Q: The target is a bacterial GIY-YIG domain-containing protein.

Target sequence: MKQFYYIYVLRSLKDEKNYTGYTKNLKLRFEQHTNGEVESTRNRRPLVLIYFEGCLNQQDAMHREKYLKTHYGIMYLKNRLKQWSNEGSNLI

Starting nanobody, numbered sequentially rather than by an antibody scheme: QVQLVESGGGLVQPGGRLRLSCAASGFDFGSAYMQWYRQSPGTERELVAAINTSGSNKDYGDSVKGRFTISRDNAKTTVYLEMNSLKPEDTATYYCSATRIFSLYWGRGTQVTVSS

Predicted starting complex, target first:
Amino acid sequence: MKQFYYIYVLRSLKDEKNYTGYTKNLKLRFEQHTNGEVESTRNRRPLVLIYFEGCLNQQDAMHREKYLKTHYGIMYLKNRLKQWSNEGSNLI
Amino acid sequence: QVQLVESGGGLVQPGGRLRLSCAASGFDFGSAYMQWYRQSPGTERELVAAINTSGSNKDYGDSVKGRFTISRDNAKTTVYLEMNSLKPEDTATYYCSATRIFSLYWGRGTQVTVSS
Repeated sequence: MKQFYYIYVLRSLKDEKNYTGYTKNLKLRFEQHTNGEVESTRNRRPLVLIYFEGCLNQQDAMHREKYLKTHYGIMYLKNRLKQWSNEGSNLI
Repeated sequence: QVQLVESGGGLVQPGGRLRLSCAASGFDFGSAYMQWYRQSPGTERELVAAINTSGSNKDYGDSVKGRFTISRDNAKTTVYLEMNSLKPEDTATYYCSATRIFSLYWGRGTQVTVSS
């Protein structure tokens, strides 16, 4: 079985800011965030998964996560999710 | 059609008890994480309690630990909030929410008022 490595972005509906993370198991990690098991996001719930990428190399995923946390990566993501962002306030 | 319908709110004296229910339909309840949130006028919506799909893991806001209990009945597609030792600061609209990895749903809320 191929092992994908995921970079994911959550949106906090409490503070309207993003959280970027990395995981080998996207479903489990999202469950951990939702259950309050991740300290950095426990007080920022509710959280919505708004974006993820997957690849077959761990270092590529880690480099991508680091990039997405930079100013340029934040702007990339803003443009990448432009239509969702314009509609996001109506999803709830 | 997804629906979350809260019930059981009302007026209660300090020190009293209430049990809230949230009846769910229109989605796979057994795969959803369920939460209770509350909001008073002029404040941010606050997490009260969260429960995983099986009910084996529960989390509570600091202000309600030891007084409130979340539970779920997957056969009845219903989540509950047992509220004990109620205080005036617990006065709020209480909202049920359902979370799956790609979706988040809210109920319309039920009012809880704790007052002499």

All structures and outcomes here are computed predictions, not measurements.

In the binder's CDR1, Tyr33 hydrogen-bonds to target Glu31 and lies against Thr34 and Asn35. Which way does tryptophan in its place push binding?

A: Downward, by prediction. No reliable pose emerges; the larger ring may fit poorly against this helix.

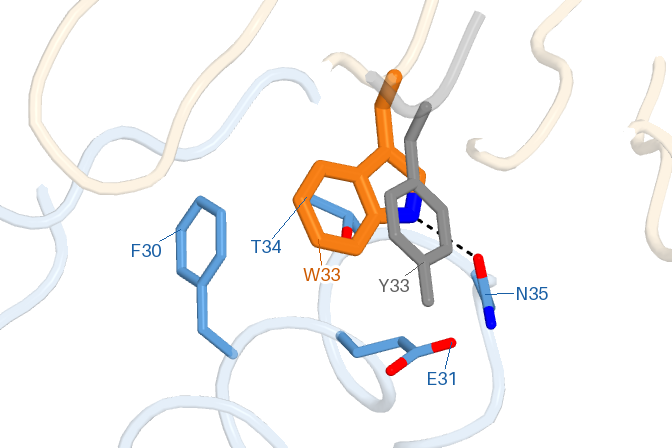
Tryptophan (new, orange) replaces Tyr33 (old, gray) beside target Phe30, Glu31, Thr34 and Asn35 (blue). Only one of the repeated predictions is pictured each time, with dashes for its possible hydrogen bonds; a bond that most other predictions lack is treated as absent in the text.

Q: Would you keep lysine in place of Tyr33, with isoleucine in place of CDR3's Phe102, which contacts target Leu49 and Phe52?

A: Drop them; predicted binding suffers greatly, and the pose is uncertain. Losing either aromatic ring could be responsible.

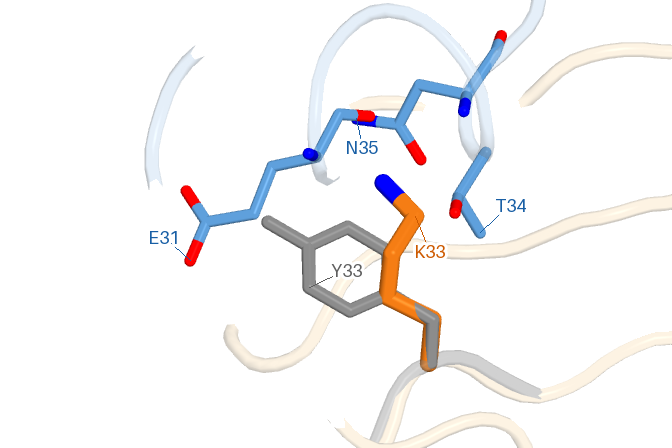
Lysine replaces Tyr33, overlaid on the earlier pose near target Glu31, Thr34 and Asn35.

Q: CDR2's Asn57 grazes target Asn35 and Glu37, while CDR3's Thr99 rests on target Phe30 and Thr34. Are methionine in place of Asn57 and leucine in place of Thr99 neutral together?

A: Yes, as modelled. Methionine meets target Glu37 and leucine keeps threonine's partners, but binder Ile101 loses target Lys27. The changes may offset each other.

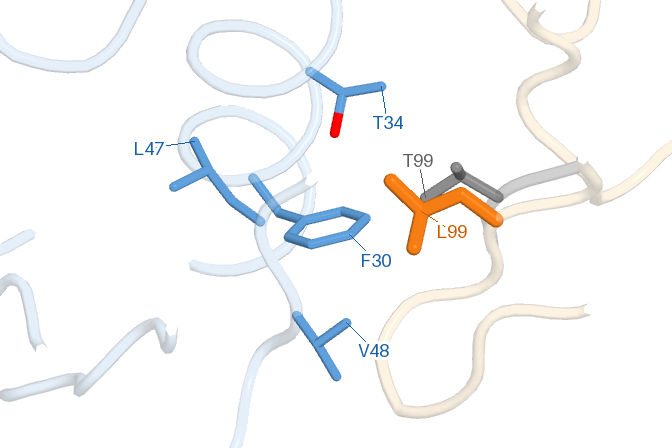
Leucine replaces Thr99 near target Phe30, Thr34, Leu47 and Val48.

Q: Binder Asn52 brushes target Asn35; Ile101 covers target Leu26, Lys27, Phe30 and Leu49. Do serine in place of Asn52 and leucine in place of Ile101 make a better binder?

A: No, it is predicted to match the reference, our best design so far. Serine skims target Glu31 and Asn35; leucine retains Phe30 and Leu49, perhaps the contacts that matter most.

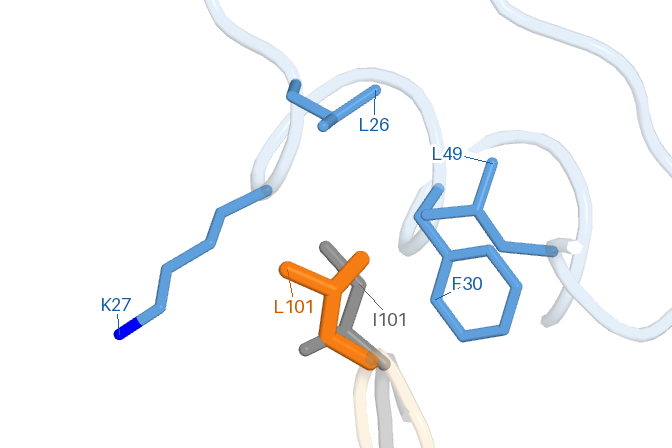
Leucine replaces Ile101 near target Leu26, Lys27, Phe30 and Leu49.

Q: With threonine in place of Lys58, which has no steady contact, and valine in place of Thr99, on target Phe30 and Thr34, does the binder hold on as well?

A: Yes, and predictions say even better, so this becomes the reference. Thr58 makes no steady contact, valine keeps both partners, and binder Gln35 gains a hydrogen bond to target Thr34's backbone. Swapping a hydroxyl for a methyl plausibly suits Phe30, though neither edit is isolated.

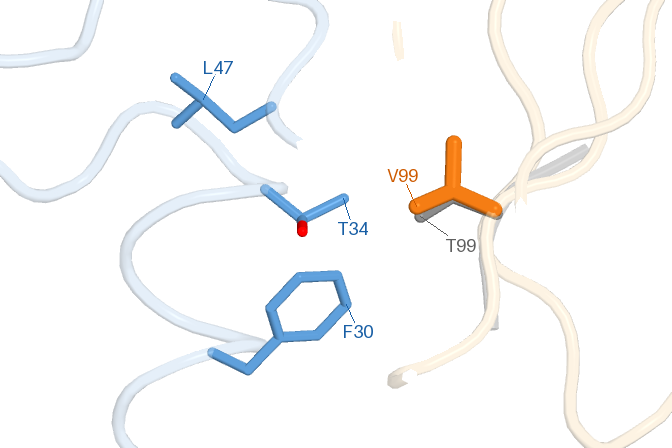
Valine replaces Thr99 near target Phe30, Thr34 and Leu47.

Q: CDR2's Ala50 lightly touches target Thr34 and Arg45. Where does arginine in its place send binding?

A: Sharply downward in the prediction, with no dependable pose. Arginine probably lacks room and may repel the target's arginines.

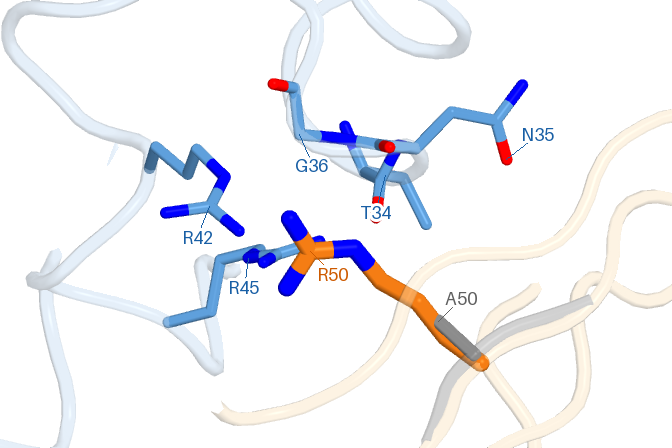
Arginine replaces Ala50, overlaid on the earlier pose near target Thr34, Asn35, Gly36, Arg42 and Arg45.

Q: Would you keep or drop aspartate in place of CDR2's Ser54, which has no lasting contact?

A: Either way; computed binding hardly shifts, and the reference stands. Aspartate finds no partner either.

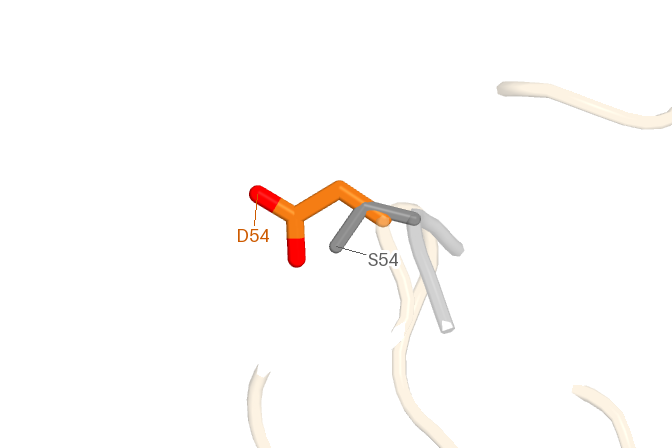
Aspartate replaces Ser54, with no target residue close enough to draw.

Q: Is arginine in place of Asn57, at the fringe of target Asn35 and Glu37, neutral?

A: No, it is predicted to be beneficial and joins the reference. It forms salt bridges with target Glu31 and Glu37, although binder Ile101 loses target Leu26. Charge likely matters, since the variant with uncharged methionine brings no gain.

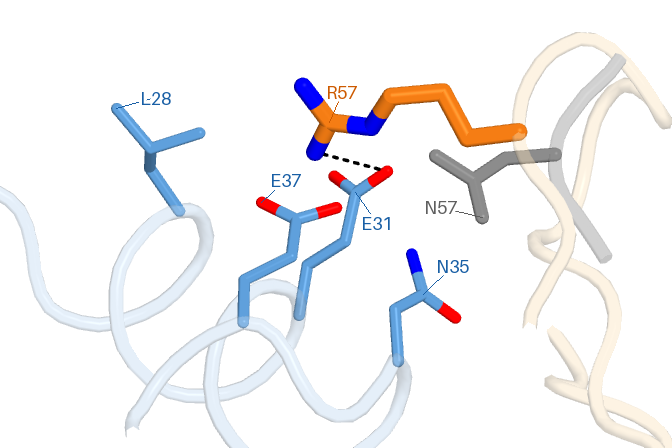
Arginine replaces Asn57 near target Leu28, Glu31, Asn35 and Glu37.

Q: CDR3's Ser103 has no steady contact. Does glycine in its place make a better binder?

A: No, they are on par in the prediction, so serine stays. Glycine also lacks a partner. Binder Lys65 sits near the like-charged target Arg42, apparently at little cost.

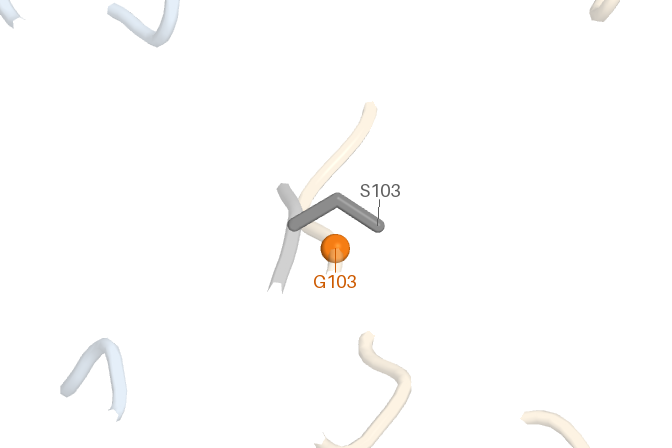
Glycine replaces Ser103, with no target residue close enough to draw.

Q: CDR2's Asp59 forms salt bridges with target Arg42 and Arg45, and Ile101 contacts target Phe30 and Leu49. Does the binder hold on as well with tyrosine in place of Asp59 and leucine in place of Ile101?

A: No, far less well by prediction, and no trustworthy pose appears. Leucine is tolerated earlier, so the lost negative charge is the likelier cause.

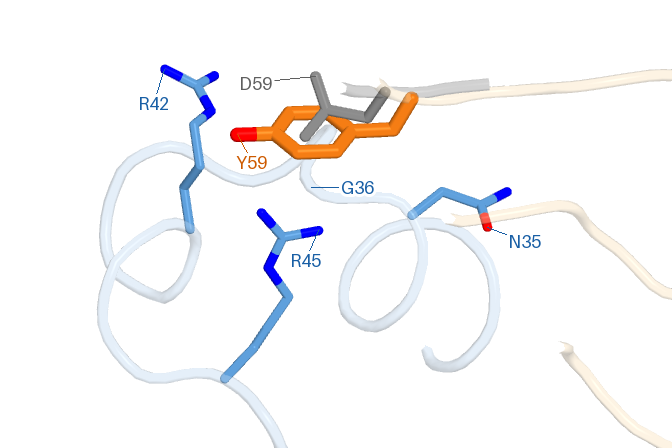
Tyrosine replaces Asp59 near target Asn35, Gly36, Arg42 and Arg45.

Q: Which way does binding move with tyrosine in place of CDR1's Ala32, which lacks steady contacts?

A: Upward, as modelled, giving a new reference. Tyrosine has no steady partner either, but binder Tyr33, Glu44 and Ile101 gain contact with target Asn35, Lys14 and Leu26 respectively, while binder Leu104 loosens from target Leu13 and Pro46. The effect seems indirect, perhaps through loop shape.

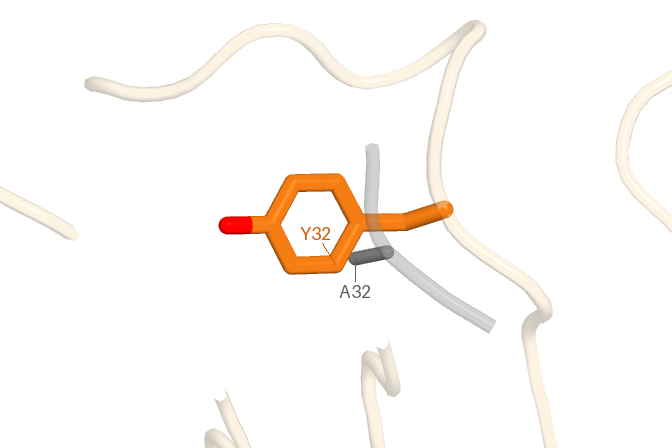
Tyrosine replaces Ala32, with no target residue close enough to draw.

Q: Ile101 now covers target Leu26, Phe30 and Leu49; CDR3's Leu104 skims target Leu13, Val48 and Ile92. Would you keep leucine in place of Ile101 with isoleucine in place of Leu104?

A: Drop them; predicted binding suffers badly. Ile104 settles against target Pro46 and Val48, but Leu101 misses target Leu26, and the recent contacts of binder Tyr33 and Glu44 vanish. The altered branching may reseat CDR3.

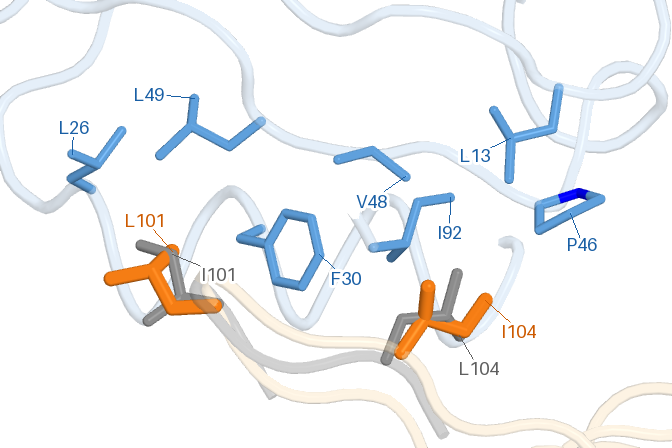
Leucine replaces Ile101 and isoleucine replaces Leu104 near target Leu13, Leu26, Phe30, Pro46, Val48, Leu49 and Ile92.

Q: Is it neutral to put tyrosine in place of Thr58, which grazes target Asn35, and arginine in place of the loosely engaged Leu104?

A: No, the pair is predicted to help and enters the reference. Tyr58 still only grazes, while Arg104 hydrogen-bonds to target Leu47's backbone. Binder Ala50 now rests on target Asn35, which also gains backbone hydrogen bonds with binder Ile51 and Arg57. These bonds may explain the gain, but neither edit can claim it alone.

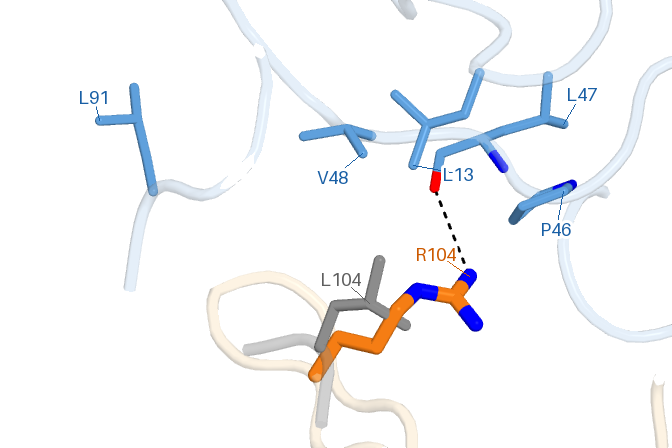
Arginine replaces Leu104 near target Leu13, Pro46, Leu47, Val48 and Leu91.

Q: Does lysine in place of Asn52, which brushes target Asn35, make a better binder?

A: No, a much poorer one by prediction. Lysine still brushes target Asn35, but binder Ala50, Ile51 and Arg57 lose their new contacts with it. A long, positive side chain may unsettle CDR2.

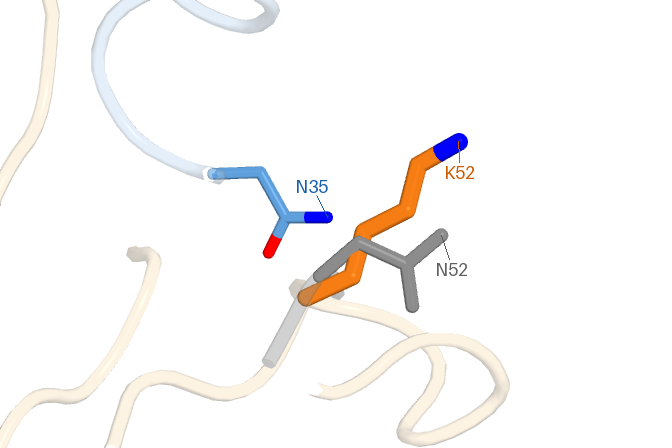
Lysine replaces Asn52 beside target Asn35.

Q: Ile101 and Phe102 together cover target Leu26, Phe30, Leu49 and Phe52. Does the binder hold on as well with threonine in place of Ile101 and leucine in place of Phe102?

A: No, its predicted hold weakens. Threonine keeps only target Phe30, leucine hardly reaches Leu49, and binder Val99 loses target Thr34. Smaller side chains probably leave this hydrophobic patch underfilled.

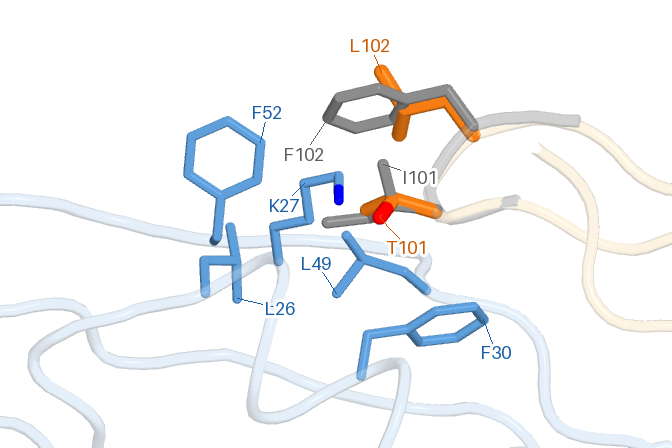
Threonine replaces Ile101 and leucine replaces Phe102 near target Leu26, Lys27, Phe30, Leu49 and Phe52.

Q: Binder Asn52 and Tyr58 both skim target Asn35. Where do aspartate in place of Asn52 and valine in place of Tyr58 push binding?

A: Nowhere; the prediction stays put, as does the reference. Both contacts remain light, suggesting that 52 accepts short side chains and 58 needs no ring.

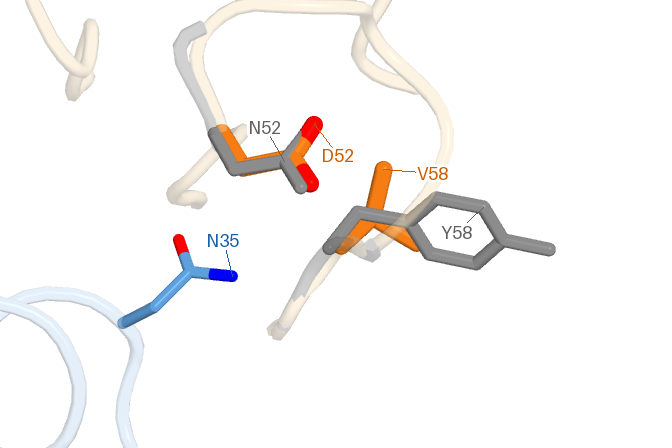
Aspartate replaces Asn52 and valine replaces Tyr58 beside target Asn35.

Q: Would you keep leucine alone in place of Ile101, which lies on target Leu26, Phe30 and Leu49?

A: Either way; predicted binding barely shifts. Leucine keeps those partners and adds Lys27, while binder Val99 loses target Thr34. This points to the edits at 59 and 104, or their pairing with leucine, as the cause of the earlier large drops.

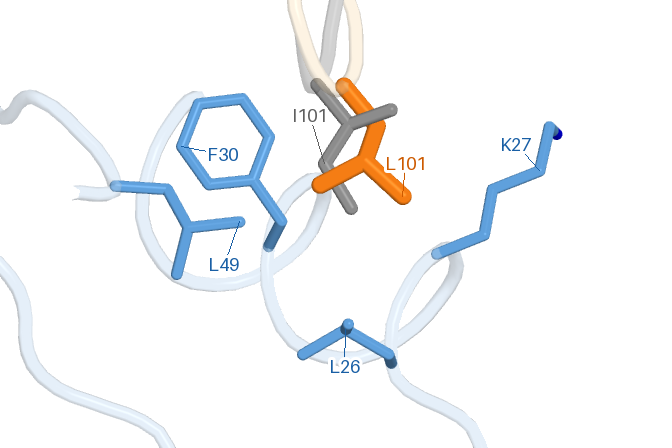
Leucine replaces Ile101 near target Leu26, Lys27, Phe30 and Leu49.

Q: Which design is best overall?

A: The reference carrying Tyr32, Arg57, Tyr58, Val99 and Arg104. It is predicted to bind far better than the start, with a confidently modelled interface.

Final sequence: QVQLVESGGGLVQPGGRLRLSCAASGFDFGSYYMQWYRQSPGTERELVAAINTSGSRYDYGDSVKGRFTISRDNAKTTVYLEMNSLKPEDTATYYCSAVRIFSRYWGRGTQVTVSS

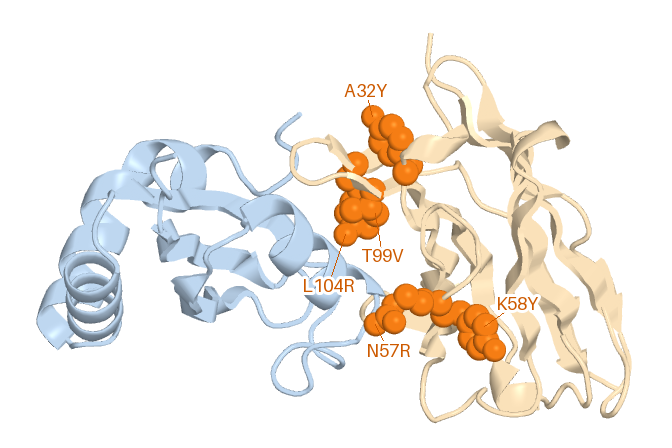
The final complex shows the target in pale blue, the binder in pale orange and changed side chains as orange spheres.

Q: What does this target want from a binder?

A: The predictions favor hydrophobic CDR3 side chains: valine at 99, isoleucine or leucine at 101 and phenylalanine at 102, covering target Leu26, Phe30, Leu49 and Phe52. They favor complementary charges in CDR2, with Arg57 facing target Glu37 and Asp59 facing target Arg42 and Arg45.

Binder Tyr33 and a small residue at 50 fit around target Asn35, supported by CDR2 backbone bonds, while binder Gln35 and Arg104 bond to the target's backbone. Framework Tyr37 and Trp106 rest on target Pro46, and binder Tyr32 seems to help indirectly.

The predictions argue against replacing Tyr33, placing long positive side chains at 50 or 52 and shrinking 101 and 102 together. Removing the charge at 59 and putting isoleucine at 104 also look risky, though both appear only in paired edits.